The starting design is a nanobody of 120 residues that sits against a largely helical surface near the C-terminus of its target, the bacterial abortive infection protein AbiGI. Every structure and outcome described here is a computational prediction, with no binding measurements behind it.

Target sequence: MINIENIVDESGILLAKDAIEAGIPKHILYRYIKEKKFEKVAYGVYVSPETWEDDLYILSLRCPQGVYSHDEALYYHGLIDREPMQRTLTIYTGYGTSRLVADGIKVFTVKKDLMDIGKEYVKTCQGHEIPIYNLERTICDLMRSKSRFEIQDFQTALKTYVARKDKKLNKLMEYAQVFHVDKKIREYMEVML

Starting design: EVQLVESGGGLVQPGGSLRLSCTTSTSISGISEMGWYRQAPGKQRELVASITSRGSTDYADSMKGRFTISRDNARNTVFLEMNNLTTEDTAVYYCNAWWVTPSGGFSEYWGQGTQVTVSS

Predicted structure:
């Protein structure tokens, strides 16, 4: 008796590699997928129609080179209080983004060697890990993209950051130097605060 | 104005240890974050270690495991313990401090520096 149901996680996600590692023949796996009406959302990734989707995790599986950033990270860190209208990723320059954009994903780009600065992993509500930029990288991204934000949201995010007990100012300025926003951060903070 | 005074630098042989101190003119309990930077001849100033008012620390990758930052609020002092020193650690070491408040402060202060020389 093949026990494929143990391979499907609590969020209804079935990874083909997990089935193969458990010794399930491919024809059994794909018959189960078809019979249970699983949706293919990426190579080797299938989602049950019967559960709440972990949209953040599923997107991270579709684009493993992407990191949640900007509006997504601002909301996660509590720097804005509105959930973003679009899922938002940063990815390296030269990645083919047309399918992501067509699916309504907001995409920012940086040079590949800048992708890992401030990258962390956090758990979604369903317990899956997703990549997201930390608090200090998020401030640098805000400064690099300030024209994309309403002035009130920009100012609120910076004031909220300054009030945070867990902020790391030297880390912020080290990242800011790499992203060439260190002077801008000092100028805004000195005037606005 | 916050004034920062570094001490504890000097000449040490490779493999040796030093303890740097940075004493502030005001209570460090009101200072958001303090740190140590260094600058070797012909190089840019780089972060070595930092410590927040709540005790959270951060280290440059090349210093991990060899250097330890700590703070003593009662003495208004931040320390840098440096172990297993090499000639590449030779630099002027600077203390810095961030005075940042929600009500309008955003200021960075620097000490004058203390020389550390690692030479056989």
């Amino acid at each position: 008796m093949i026990n494929i149901e143990n391979i499907v996680d609590e969020s209804g996600i079935l990874l083909a590699k997990d089935a193969i590692e458990a010794g399930i023949p491919k024809h059994i796996l794909y018959r189960y997928i078809k019979e249970k009406k699983f949706e293919k959302v990426a190579y080797g990734v299938y989602v049950s129609p019967e559960t709440w989707e972990d949209d953040l995790y599923i997107l991270s599986l579709r684009c493993p080179q992407g990191v949640y950033s900007h509006d997504e990270a601002l909301y996660y860190h509590g720097l804005i209080d509105r959930e973003p209208m679009q899922r938002t990723l940063t990815i390296y320059t030269g990645y083919g983004t047309s399918r992501l954009v067509a699916d309504g994903i907001k995409v920012f780009t940086v040079k590949k060697d800048l992708m890992d600065i401030g990258k962390e992993y956090v758990k979604t509500c369903q317990g899956h890990e997703i990549p997201i930029y930390n608090l200090e990288r998020t401030i640098c991204d805000l400064m690099r993209s300030k024209s994309r934000f309403e002035i009130q949201d920009f100012q609120t995010a910076l004031k909220t950051y300054v009030a945070r007990k867990d902020k790391k100012l030297n880390k912020l300025m080290e990242y800011a130097q790499v992203f060439h926003v260190d002077k801008k951060i000092r100028e805004y903070m000195e005037v606005m605060l | 104005e916050v004034q920062l005074v570094e001490s504890g630098g000097g000449l040490v042989q490779p493999g040796g240890s030093l303890r740097l101190s940075c004493t502030t003119s005001t209570s460090i309990s009101g200072i958001s974050e303090m740190g140590w930077y260094r600058q070797a001849p012909g190089k840019q100033r780089e972060l070595v270690a930092s410590i927040t008012s709540r005790g959270s620390t951060d280290y440059a990758d090349s210093m991990k495991g060899r250097f330890t930052i700590s703070r003593d609020n009662a003495r208004n002092t931040v320390f840098l313990e440096m172990n297993n020193l090499t000639t590449e650690d030779t630099a002027v070491y600077y203390c810095n401090a961030w005075w940042v408040t929600p009500s309008g402060g955003f200021s960075e202060y620097w000490g004058q520096g203390t020389q550390v020389t690692v030479s056989s």

Residues are numbered sequentially along each chain, without an antibody numbering scheme. The binder's E33, Y37, N96 and W98 hydrogen-bond to the target's N170, with L47 and S50 packed alongside. In CDR3, W98, V100 and F106 cover the target's nonpolar V162, L169, M173 and M189. The binder's D58 and E108 form salt bridges with the target's K171 and R186, respectively. Each trial edits the parent sequence, meaning the best design so far.

The first trial makes T101S in CDR3, where the threonine only grazes the target's V162. Relative to the parent sequence, the edit is predicted to make a better binder, and it is carried forward. The serine has no persistent contact with the target, so the contacts do not explain the gain.

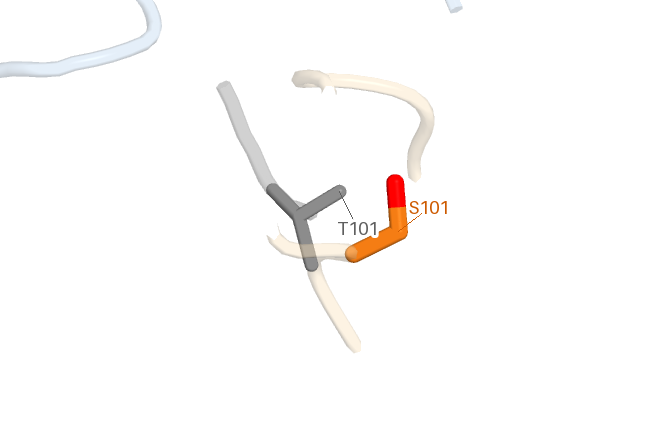
T101S, with the old side chain in gray and the new one in orange; target residues, blue in these close-ups, are too distant to appear here. In every panel, a dashed line is a polar contact in that particular model; the text follows the consensus of the predictions, so the two can differ.

The second trial pairs E33P in CDR1 with G105V in CDR3. E33 lies against the target's K168, L169 and N170, hydrogen-bonding to the backbone of the latter two and to the N170 side chain, while G105 brushes M189 and L193. Should the binder carry both edits, its affinity is expected to fall sharply. No reliable pose emerges. Proline cannot supply glutamate's hydrogen bonds and valine restricts a flexible backbone, so either could be responsible.

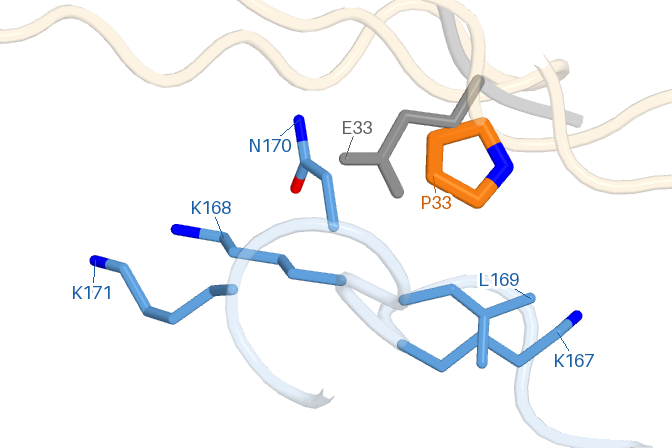
E33P beside target residues K167 to K171.

The third trial combines S32D and W98F. S32 lightly touches the target's K167 and L169, whereas W98 rests on L169 and M173 and hydrogen-bonds to N170. Predicted binding worsens greatly with this pair, and the binder cannot be placed with confidence. Phenylalanine is aromatic but lacks tryptophan's ring NH, a plausible cost beside N170, although the new charge at position 32 may also contribute.

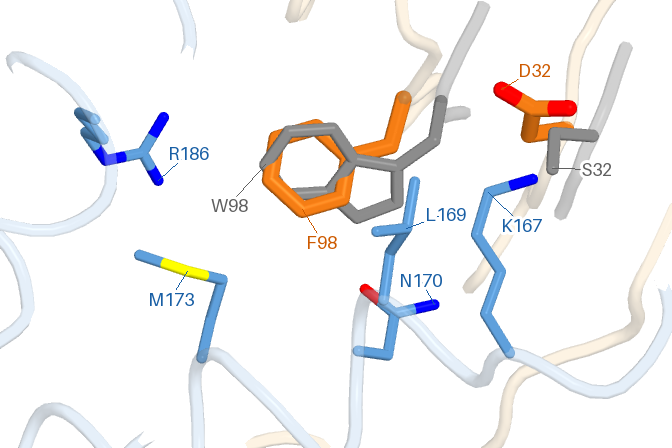
W98F and S32D with the target's K167, L169, N170, M173 and R186.

In the fourth trial, R54S replaces a CDR2 arginine lying against the target's K165, and S103L replaces a CDR3 serine that skims L193. Once these are introduced, the modelled binder becomes much weaker. Its position is too uncertain to show whether the shortened arginine or the bulkier, nonpolar leucine matters more.

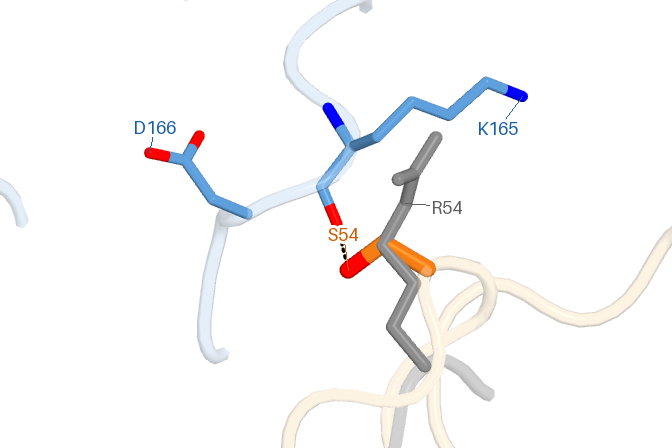
R54S near the target's K165 and D166.

The fifth trial joins G35R to S103N. The old residues make only glancing contact, G35 with the target's N170 and S103 with L193. Versus the parent sequence, this variant is predicted to be by far the weaker binder, with no dependable pose. Arginine may crowd the residues gathered around N170, but its effect cannot be separated from that of the asparagine.

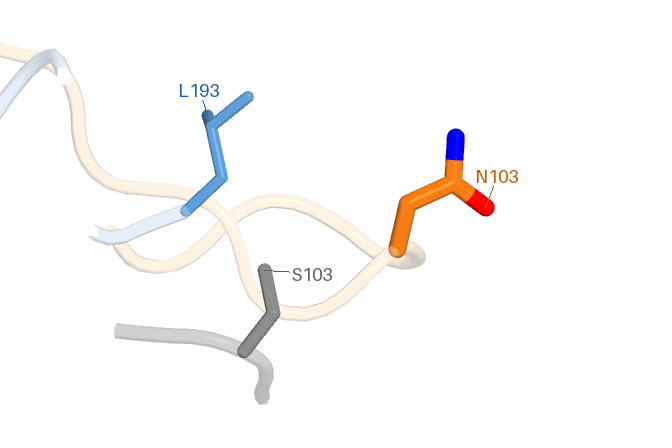
S103N with the target's L193.

The sixth trial tests G104Y alone, at a CDR3 glycine with no lasting target contact. The edit yields a poorer predicted binder than the parent sequence. The tyrosine finds no steady partner either, although the binder's V100 now reaches the target's L193. The loss may therefore arise within the loop, which could need the small size or backbone freedom of glycine.

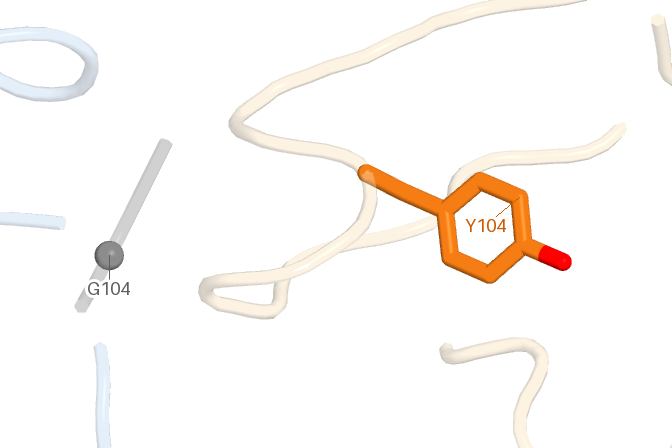
G104Y, with no target residue near enough to be drawn.

The seventh trial makes N96S at the base of CDR3, where the asparagine hydrogen-bonds to the target's N170. With serine here, affinity is expected to drop steeply, and no convincing complex forms. This single edit isolates the importance of N96. Serine is also polar, but it is probably too short to reproduce the amide's hydrogen bond.

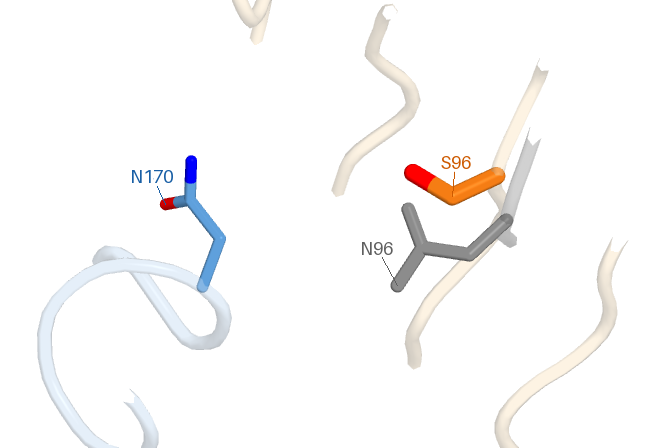
N96S beside the target's N170.

The eighth trial combines N96Y, again replacing that partner of N170, with G105I at the glycine that brushes the target's M189 and L193. Computed binding deteriorates severely, and the pose is unresolved. Together with N96S, this suggests that position 96 needs the particular reach and geometry of asparagine, though the isoleucine could be harmful in its own right.

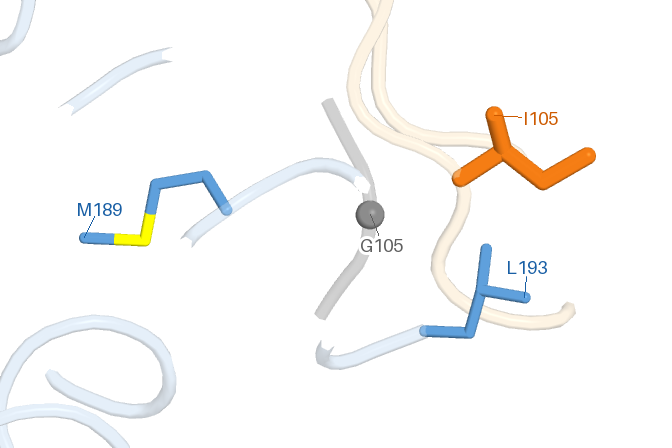
G105I with the target's M189 and L193.

The ninth trial makes E33D and R54S, shortening both the glutamate that hydrogen-bonds to the target's L169 and N170 and the arginine that lies on K165. With both in place, the design becomes a tighter binder in the prediction, and it is adopted as the parent sequence. D33 keeps the packing and backbone hydrogen bond with L169, while S54 scarcely reaches K165. Elsewhere in the binder, the M34 backbone gains a hydrogen bond to N170, W99 settles on L193, and S103 bonds to the M192 backbone, while S56 and D58 give up contacts with K168. The shorter acid may let CDR1 sit closer, and removing arginine may ease repulsion from the target's lysines. Neither edit can claim the gain alone, but R54S is evidently tolerable in this setting, which casts suspicion on S103L in the fourth trial.

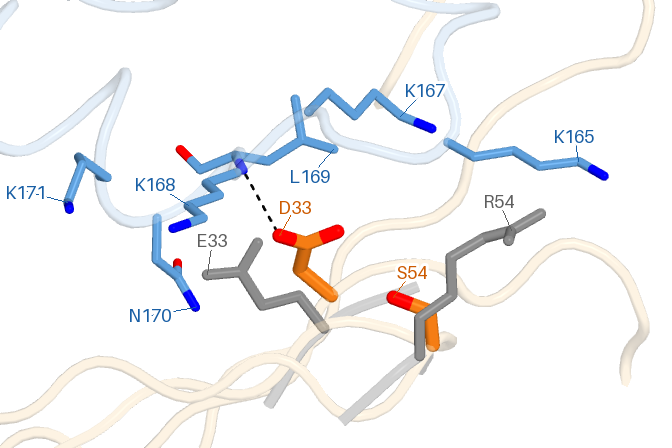
E33D and R54S with the target's K165 and K167 to K171.

The tenth trial applies D58E and E108N to the acids that form salt bridges with the target's K171 and R186, respectively. Against the new parent sequence, the variant is predicted to bind far more weakly, and it has no trustworthy placement. Asparagine removes the charge facing R186, while glutamate keeps the charge at position 58 but extends its reach. Either could upset a charge pair.

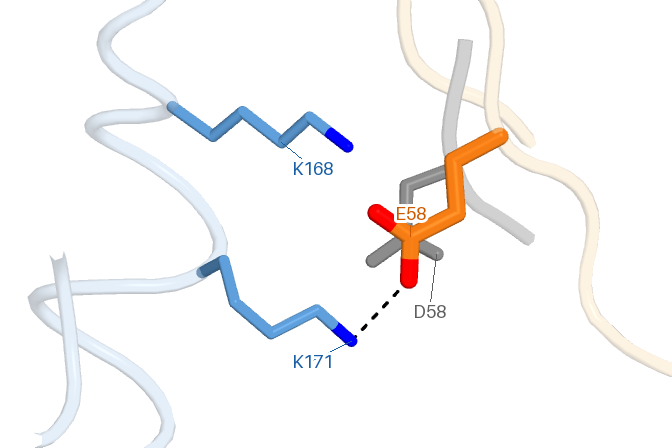
D58E near the target's K168 and K171.

The eleventh trial combines G35R, at the glycine just touching the target's N170, with T52I, at a CDR2 threonine resting on K168. Relative to the parent sequence, the pair makes a much poorer binder in the model, which settles on no clear pose. Both variants containing G35R fare badly, consistent with a lack of room near N170, although the edit is never tested alone.

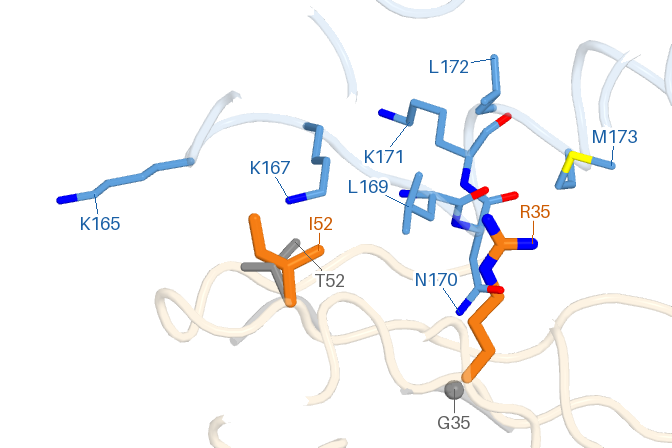
T52I and G35R with target residues including K165, K167, L169 and N170.

The twelfth trial changes neighbouring CDR3 residues with W99I and V100T. W99 lies on the target's L193, and V100 is by now only loosely in touch with V162, K167 and L169. Should the binder carry both, its affinity is expected to rise, and the pair enters the parent sequence. Neither new side chain holds a target contact. Instead, the binder's S101 and S103 gain hydrogen bonds to the backbone of the target's E190, and F106 gains packing against K167. The benefit seems indirect, with the two edits together allowing the loop to seat differently.

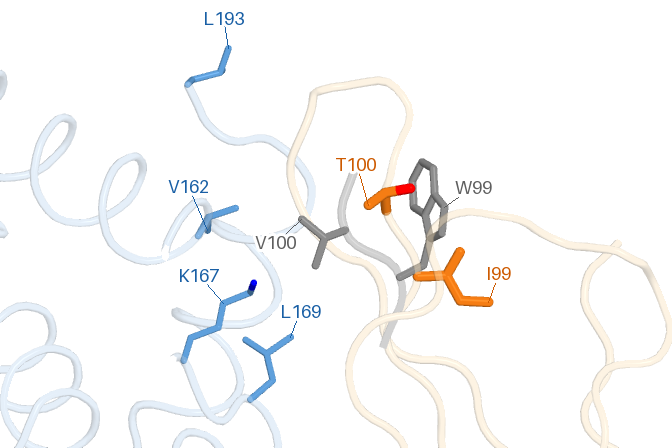
V100T and W99I with the target's V162, K167, L169 and L193.

The thirteenth trial makes T100I and G104R. T100 has no stable target contact, and G104 now grazes V162 and M192. Here predicted binding worsens. The pose shifts, I100 meets the target's V162, L169 and L193, and R104 finds no partner. The binder's F106 adds contacts with M173, R186 and E190, but the hydrogen bonds from M34 and W98 to N170 disappear, as does Y37's packing there. The added contacts apparently fail to compensate for loosening the hold on N170.

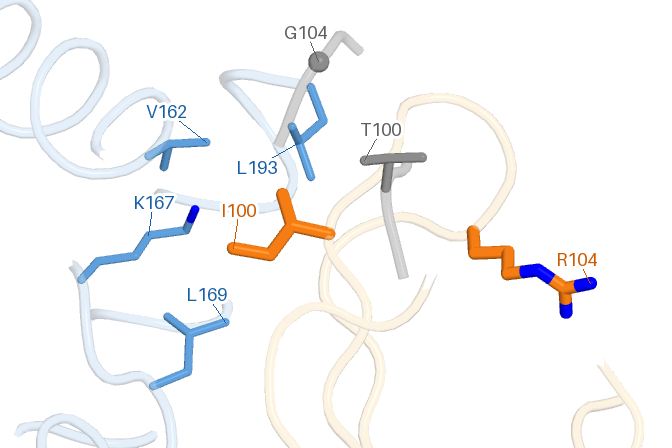
T100I and G104R with the target's V162, K167, L169 and L193.

The fourteenth trial pairs D33T with F106Y. D33 packs against the target's L169 and bonds to its backbone, while F106 nestles among V162, K167, L169 and M189, with a main-chain hydrogen bond to M189. Once both edits are introduced, the binder is predicted to become much weaker. T33 trades the L169 contacts for a hydrogen bond to N170, and Y106 keeps its packing but exchanges the M189 bond for one to K167. The binder's L47 gains contact with N170, yet the same M34, Y37 and W98 interactions are lost as in the previous trial. Disturbance around N170 is again a likely cost, though either edit could cause it.

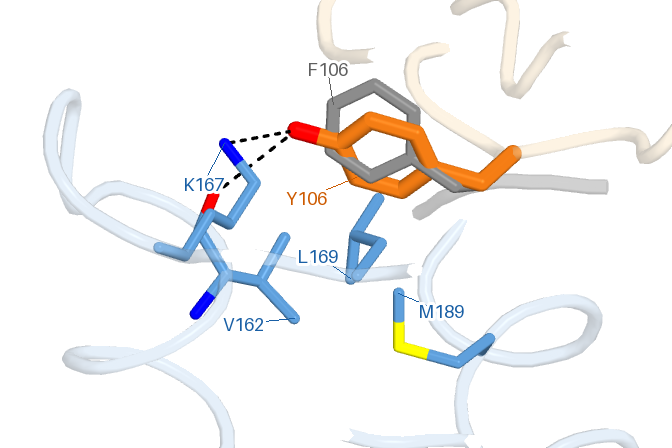
F106Y among the target's V162, K167, L169 and M189.

The fifteenth trial combines G105V, at a glycine lightly touching the target's V162, M189 and M192, with F106D, which replaces the ring packed among V162, K167, L169 and M189. Versus the parent sequence, this variant is probably a far weaker binder. It is modelled in a different pose, with V105 grazing the target's R144 and D106 meeting the target's F108, T109 and R148, the last through a salt bridge. A charged side chain is likely a poor fit for the original, mostly nonpolar patch, and valine may also strain the loop.

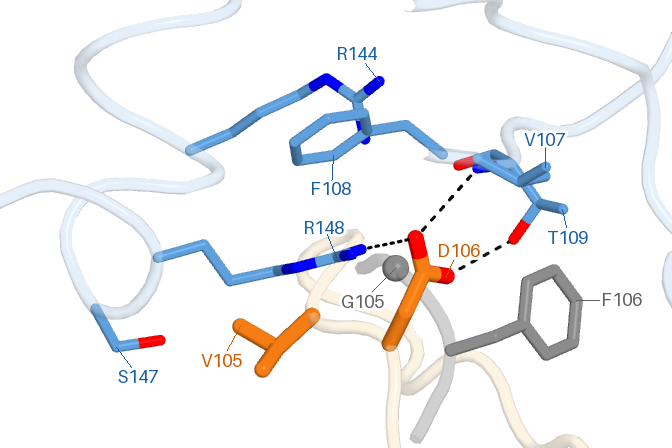
F106D and G105V with target residues including F108, T109, R144 and R148.

The sixteenth trial tests T100I by itself, replacing a threonine that makes no steady target contact. The edit gives a binder predicted to be about equivalent, and the parent sequence is kept. The isoleucine likewise stays out of contact. The loss in the thirteenth trial therefore points to G104R, alone or in combination with T100I, in keeping with the result for G104Y.

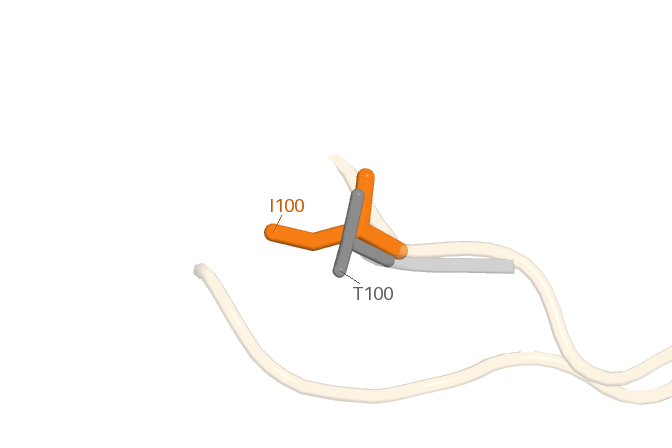
T100I, with no target residue within drawing distance.

The best design overall comes from the twelfth trial and carries E33D, R54S, W99I, V100T and T101S. It is predicted to bind far better than the starting design, although its interface is modelled with only moderate confidence.

Final design: EVQLVESGGGLVQPGGSLRLSCTTSTSISGISDMGWYRQAPGKQRELVASITSSGSTDYADSMKGRFTISRDNARNTVFLEMNNLTTEDTAVYYCNAWITSPSGGFSEYWGQGTQVTVSS

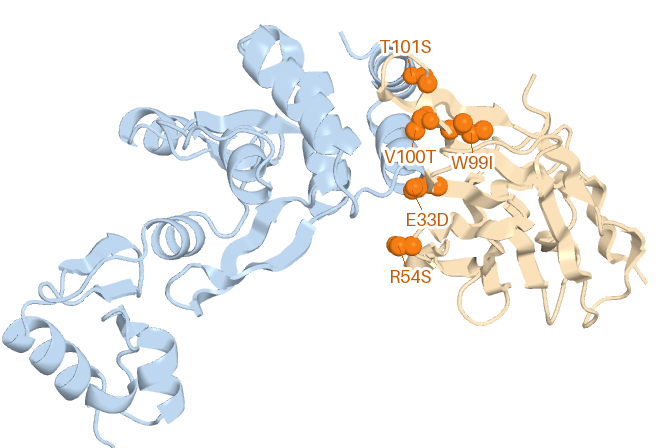
The final complex, with the target in pale blue, the binder in pale orange and the side chains that differ from the start as orange spheres.

The predictions favor a binder that surrounds the target's N170 with well-placed hydrogen-bonding groups: the side chains of Y37, N96 and W98, and the backbone of M34. The evidence is most direct for asparagine at position 96. Nearby, the short acid D33 engages the backbone of the target's L169. Aromatic side chains suit the adjoining nonpolar surface, with the binder's W98 on L169 and M173 and its F106 among V162, L169 and M189. The acids D58 and E108 complement the target's K168 and R186 in the final model, while the small polar S101 and S103 bond to the target backbone around E190 and V191. Position 100 accepts either threonine or isoleucine.

The predictions disfavor large side chains in place of the binder's G104 and, on the weaker evidence of paired edits, in place of G35, S103 or G105. They also argue against a charge at position 106 or the removal of the one at position 108, again from paired edits. Extra contacts elsewhere are not expected to help if they come at the expense of the hydrogen bonds around the target's N170.